Interviewer: The target is a Bacillaceae protein containing a glycosyl hydrolase family 32 C-terminal domain: MTMDAGSEEIENSLGQYELELDFKSTDADTFGLELFESETEGLVLEFDRKAQTVCLNREKFAAAFGGEFGFVRSSSLKIDDTVKVQVFADRSIAEIFINDGEVVFTARVFPKEESNGIKLFSDGKISFSYKKHELNQGISM

The starting design is a 67-residue minibinder: HHRSSLELLVRLLEPLARVAVDPGLKAFYASLLRRVQEDPADEAPVYREYVDFKMAQPDATESKRPQ

The two are predicted to dock like this:
């Protein structure tokens, strides 16, 4: 699949899921995804090819929690043409594995009920593929 | 696509146990994984222990940085 510069909601989920996502950024320097996305909220995972970094940004949730601690976590990451992302999300927890665990983020968030979007973004044309696996039947714990 | 809750739990715990750097944390995730693989009926209590642990922890970043 491909997208031009901008953003595109690719999925949404009301429950527990695993998302496997591969980025191939041929014309983009900055790209990524938002989890638990809505008009007012989103957990932002951003890759920067020029800086060779990946950042997890919770600032869209921070207004609700008073903002005293770092809302951005960043790590260096060698970014070639491809980036692999694996997300395990429950309603308030995201475990995010980048390049099979080269970088791992854990985030606790408290999204509103409507904040269920998964959105991609890019400053250039990218190609990508994804597979989402939702929990069957929903009797969770 | 859908997965069973057991499949999701195993797919979650495997990389957690693999990438954890702290020996105690690595042992914790490995123990949870072993319990649910050896006895699938232990799925619900294993997932509950995982969630309780994560909700008690501050958010974290780990990377496979050199030693």
């Amino acid at each position: 699949m491909t997208m031009d510069a901008g953003s595109e909601e690719i999925e949404n989920s009301l429950g527990q899921y695993e998302l496997e996502l591969d980025f191939k950024s041929t014309d983009a320097d900055t790209f990524g995804l938002e989890l638990f996305e809505s008009e007012t909220e989103g957990l932002v995972l951003e890759f920067d090819r020029k800086a060779q970094t990946v950042c997890l940004n919770r600032e869209k949730f921070a207004a609700a929690f008073g903002g005293e601690f770092g809302f951005v976590r960043s790590s260096s990451l060698k970014i070639d043409d491809t980036v692999k992302v694996q997300v395990f999300a429950d309603r308030s927890i995201a475990e995010i594995f980048i390049n099979d665990g080269e970088v791992v983020f854990t985030a606790r968030v408290f999204p509103k009920e409507e904040s269920n979007g998964i959105k991609l973004f890019s400053d250039g044309k990218i190609s990508f593929s994804y597979k989402k696996h939702e929990l069957n039947q929903g009797i969770s714990m | 696509h859908h997965r069973s809750s057991l499949e999701l739990l195993v797919r979650l715990l495997e990389p957690l146990a693999r990438v954890a750097v702290d020996p105690g944390l690595k042992a914790f995730y490995a123990s949870l994984l072993r319990r649910v693989q050896e006895d699938p009926a232990d799925e619900a209590p294993v997932y509950r222990e995982y969630v309780d642990f994560k909700m008690a922890q501050p958010d974290a970043t780990e990377s496979k940085r050199p030693q």

Where do they meet?

Designer: Mostly along the target's strands. The binder's first helix lies against target Phe88 and Phe97, its third helix reaches Ile93 and Glu95, and both ends make backbone hydrogen bonds. Every structure and binding effect here is computed from modelled interfaces, not measured.

Interviewer: The first trial pairs S5T with R11Y. Is that bad news for binding?

Designer: Yes, predicted binding suffers badly. In the incumbent, binder Ser5 touches target Leu135, and binder Arg11 forms salt bridges with target Glu18 and Glu20. Removing that positive charge may be costly, but the variant has no reliable pose and the replacements aren't separated.

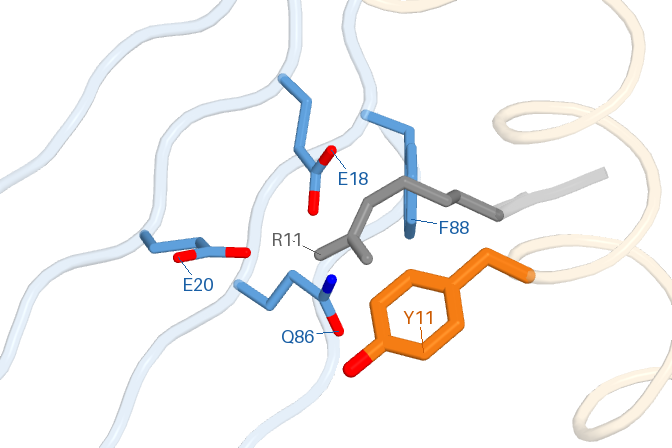
R11Y near target Glu18, Glu20 and Phe88, with the old side chain gray, the new one orange and target residues blue. Only one of the repeated predictions is pictured each time, with dashes for its possible hydrogen bonds; the description keeps to bonds found in a majority of the models.

Interviewer: Do L16W and Y50W do anything to binding?

Designer: Yes, they're predicted to weaken it. Binder Leu16 rests on target Phe97, and binder Tyr50 hydrogen-bonds to target Glu95. Tryptophan may be too bulky at either helical position, though the new pose is too uncertain to tell.

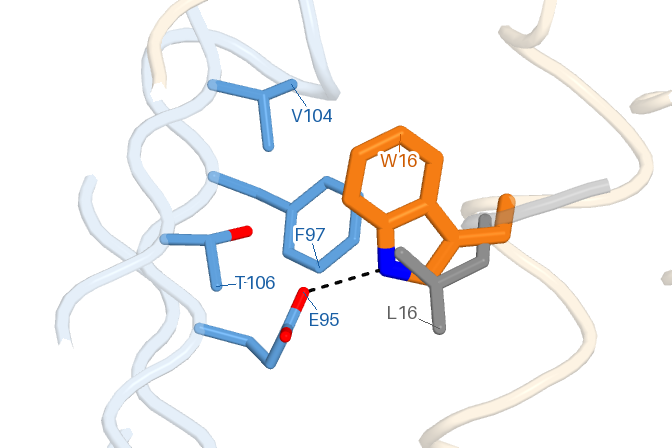
L16W near target Phe97 and Val104.

Interviewer: With H2Y, E43D, A60I and S63R, is the binder a weaker or stronger partner?

Designer: Much stronger, the prediction says, so this becomes the incumbent. In the binder's strand, Ile60 nestles against target Leu56, Phe71, Val72 and Arg73, where alanine offered only a backbone bond to Thr106. Binder Arg63 gains backbone pairing with target Val104, Tyr2 adds contact with target Leu135, and Asp43 grazes target Ile139. The hydrophobic packing looks useful, but no replacement can take sole credit.

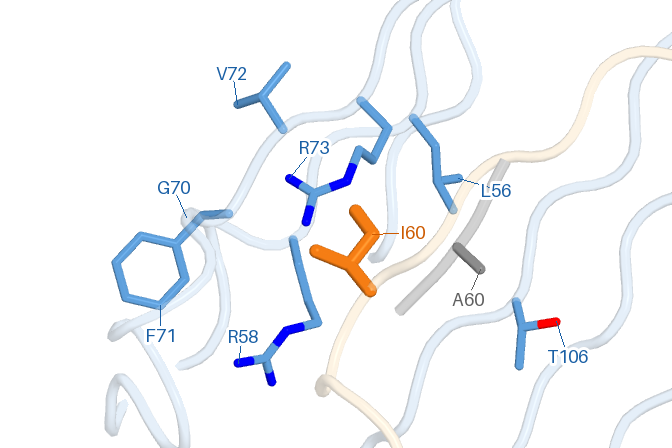
A60I near target Leu56, Phe71, Val72 and Arg73, with the old binder laid onto the new pose.

Interviewer: Would E62A hurt the binder's grip?

Designer: No, the modelled grip improves, and we keep it. This strand position gives up a hydrogen bond to target Ser75 but still touches Arg73 and Phe105. Perhaps a small nonpolar group sits more comfortably beside that aromatic ring than a charge does.

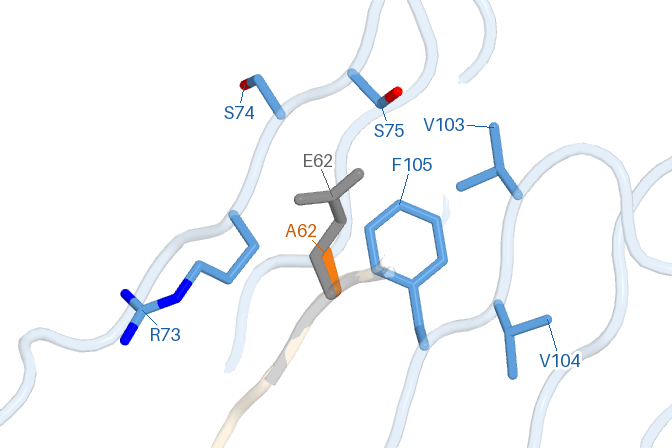
E62A near target Arg73, Ser75 and Phe105.

Interviewer: True or false: H1Y, V51L, T61L and K64R together change binding very little.

Designer: False; computed binding deteriorates sharply. Binder Leu51 only skims target Ile93, which valine packed against. Binder Arg64 gains a salt bridge to target Glu102 but loses the bond to Ser76's side chain. Binder positions 1 and 61 keep their backbone bonds. The cause can't be isolated.

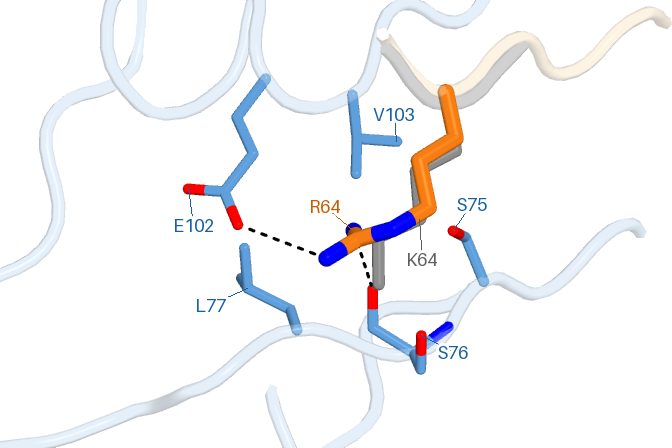
K64R near target Ser76 and Glu102.

Interviewer: Briefly, how does K64Y alone change binding?

Designer: It erodes predicted binding severely. Binder Lys64, in the strand, hydrogen-bonds to both the backbone and side chain of target Ser76, whereas tyrosine just leans on Val103. That suggests lysine's flexible reach and amino group matter.

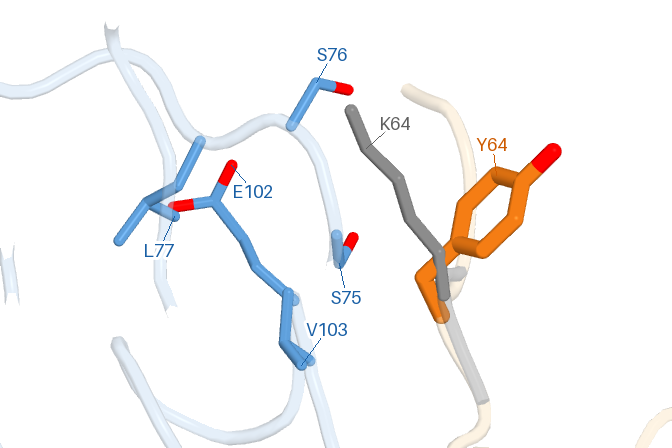
K64Y near target Ser76 and Val103.

Interviewer: Is Q57E bad news?

Designer: Yes, binding is expected to suffer. This binder loop position goes from brushing target Arg108 to making a backbone hydrogen bond with it, while binder Tyr3's position, still arginine here, loses its backbone bond to target Glu134. The local contacts don't explain the decline.

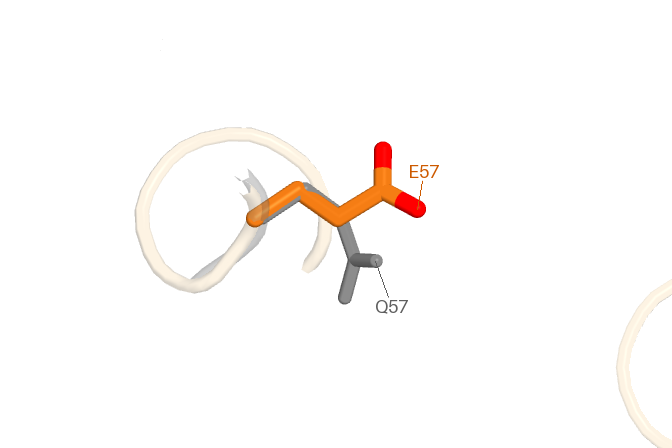
Q57E, with no target residue close enough to draw.

Interviewer: Does Q57A do anything?

Designer: Yes, it also weakens modelled binding. Alanine brushes target Arg108 as glutamine does, but binder Tyr50 and Lys54 lose contact with target Ile93. Glutamine may help indirectly, by shaping the loop.

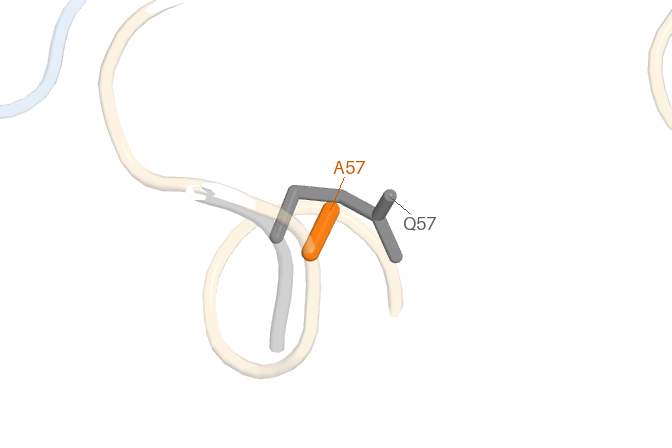
Q57A, with no target residue close enough to draw.

Interviewer: Is the Y2K variant a weaker or stronger partner?

Designer: Weaker, by prediction. Near the binder's N-terminus, lysine keeps contact with target Glu134 and Asn136 but loses Leu135. Tyrosine's broad ring probably covers this stretch better.

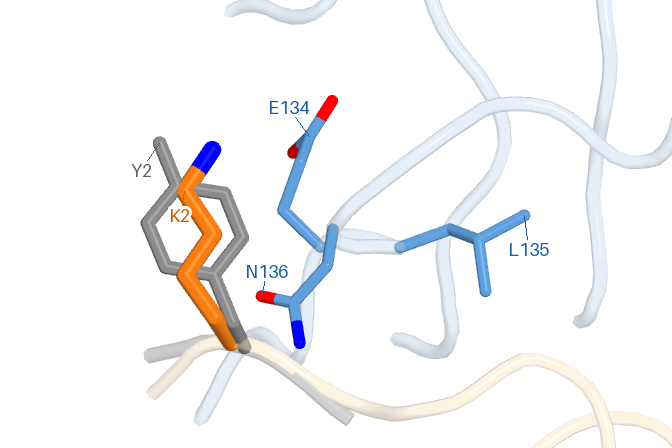
Y2K near target Glu134, Leu135 and Asn136.

Interviewer: Would H1R hurt the grip?

Designer: No, predicted binding holds about steady, and the incumbent stays. Arginine adds contact with target His133 and keeps the backbone bond to Glu134. The backbone seems to do the work at this terminal position.

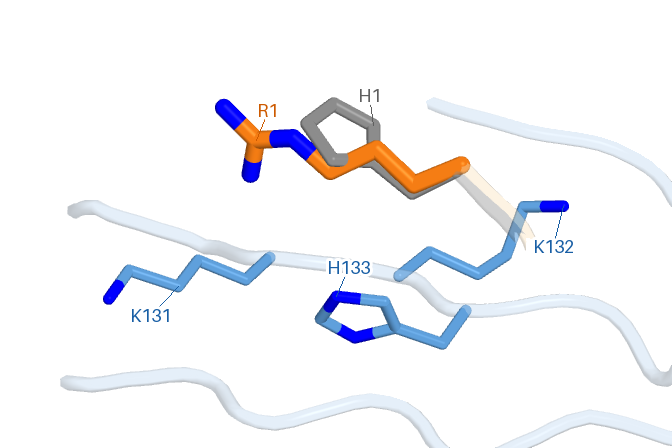
H1R near target Lys132 and His133.

Interviewer: True or false: Y50N changes binding very little.

Designer: False; computed binding deteriorates greatly. From the third helix, binder Tyr50 packs against target Ile93 and Glu95 and hydrogen-bonds to the latter. Asparagine is probably too short to do both jobs, although the variant's pose is unreliable.

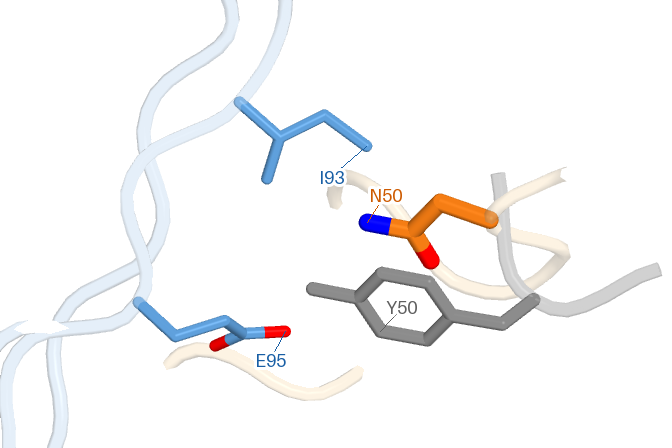
Y50N near target Ile93 and Glu95, with the variant laid onto the earlier design's pose.

Interviewer: How do L12H, D43I, D59L and K64V change binding?

Designer: They erode it heavily in the model. Binder His12 keeps target Phe88 but loses Glu95, and Ile43 settles against target Ile139. Binder Leu59 gives up aspartate's salt bridge to target Arg58, and Val64 loses the bonds to target Ser76. That last loss echoes K64Y, but any of the replacements could contribute.

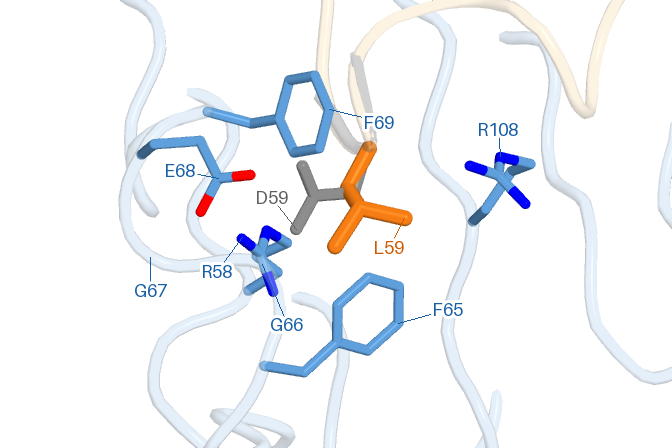
D59L near target Arg58, Gly66 and Arg108.

Interviewer: Are P15K and K54P together bad news?

Designer: Yes, predicted binding suffers greatly. Binder Lys15 gains polar contacts with target Gln86 and Asp100. Binder Pro54, however, has no lasting contact, where lysine bonded to target Glu95 and Thr106. Proline could also distort the third helix, though this pair alone can't assign blame.

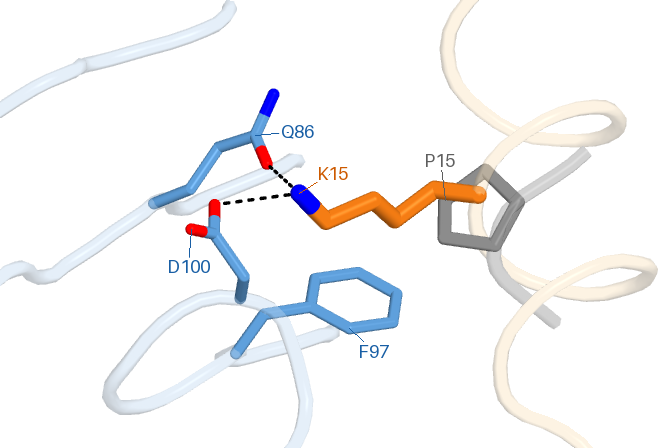
P15K near target Gln86, Phe97 and Asp100.

Interviewer: Does I60V do anything?

Designer: Yes, it weakens computed binding. Valine keeps target Arg58, Phe71 and Arg73 but no longer reaches Leu56 or Val72. Isoleucine's extra carbon apparently helps fill this hydrophobic patch.

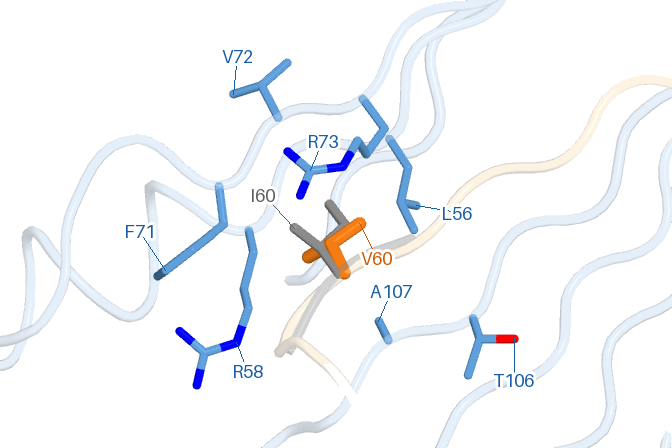
I60V near target Leu56, Phe71, Val72 and Arg73.

Interviewer: Is P15K by itself a weaker or stronger partner?

Designer: Stronger, as modelled, and it becomes the incumbent. Lysine keeps proline's contact with target Phe97, adding a hydrogen bond to Gln86 and a salt bridge to Asp100. Its long chain and charged tip seem suited to that mixed surface. This points to K54P as the liability in the earlier pair.

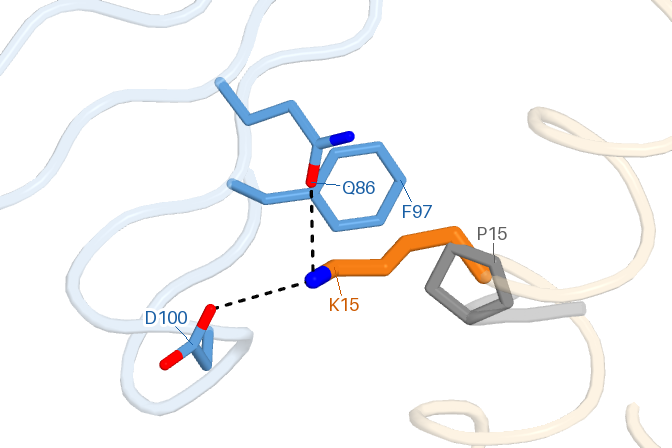
P15K near target Gln86, Phe97 and Asp100.

Interviewer: Would R3Y with D59P hurt the grip?

Designer: No, the predicted grip improves, and both are carried forward. Binder Tyr3 gives up arginine's salt bridge to target Glu18 and hydrogen bond to His133, but keeps its backbone pairing. Binder Pro59 trades a salt bridge with target Arg58 for wider packing against Phe65, Gly66 and Phe69. That packing may outweigh the lost charges, but the replacements' shares are unknown.

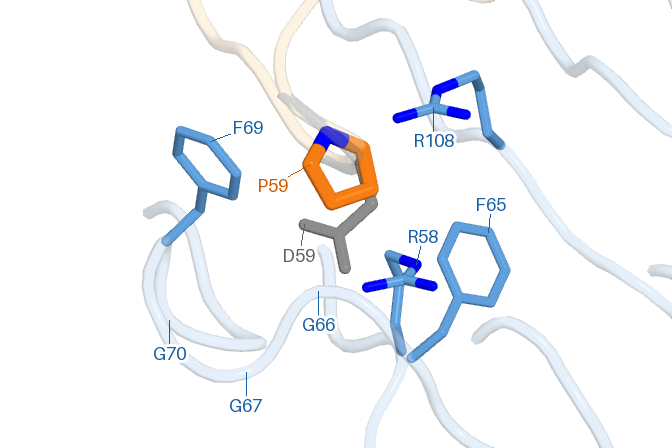
D59P near target Arg58, Phe65, Gly66 and Phe69.

Interviewer: True or false: K54P alone changes binding very little.

Designer: False; modelled binding deteriorates, so the incumbent stays. Proline still touches target Ile93 and gains a backbone bond to Arg108, but lysine's salt bridge to Glu95 and hydrogen bond to Thr106 vanish. Those losses probably contribute to both K54P results.

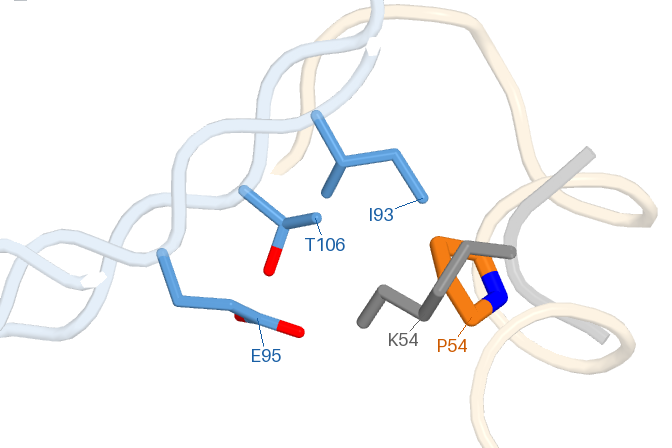
K54P near target Ile93, Glu95 and Thr106.

Interviewer: Which design comes out best?

Designer: The one carrying H2Y, R3Y, P15K, E43D, D59P, A60I, E62A and S63R. Its predicted binding is far better than the start's, with a confidently modelled interface: HYYSSLELLVRLLEKLARVAVDPGLKAFYASLLRRVQEDPADDAPVYREYVDFKMAQPPITARKRPQ

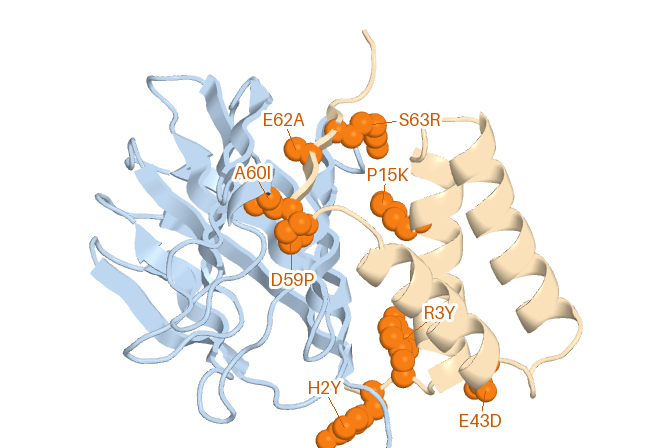
The final complex, with the target pale blue, the binder pale orange and side chains that differ from the start as orange spheres.

Interviewer: What does this target want from a binder?

Designer: The predictions favor backbone pairing at both ends, supported by well-fitted side chains. On the binder, that means isoleucine at 60 for the target's Leu56 and Val72 patch, small alanine at 62, and tyrosines at 2 and 50. They favor lysines at 15, 54 and 64, facing target Asp100, Glu95 and Ser76 respectively, and glutamine at 57. Binder Arg11, Tyr3 and Pro59 belong to the best design, but their individual value is untested, while position 1 tolerates histidine or arginine.

The predictions argue against shortening binder residues 50 or 60, putting proline at 54, lysine at 2 or tyrosine at 64, and changing 57 to glutamate or alanine.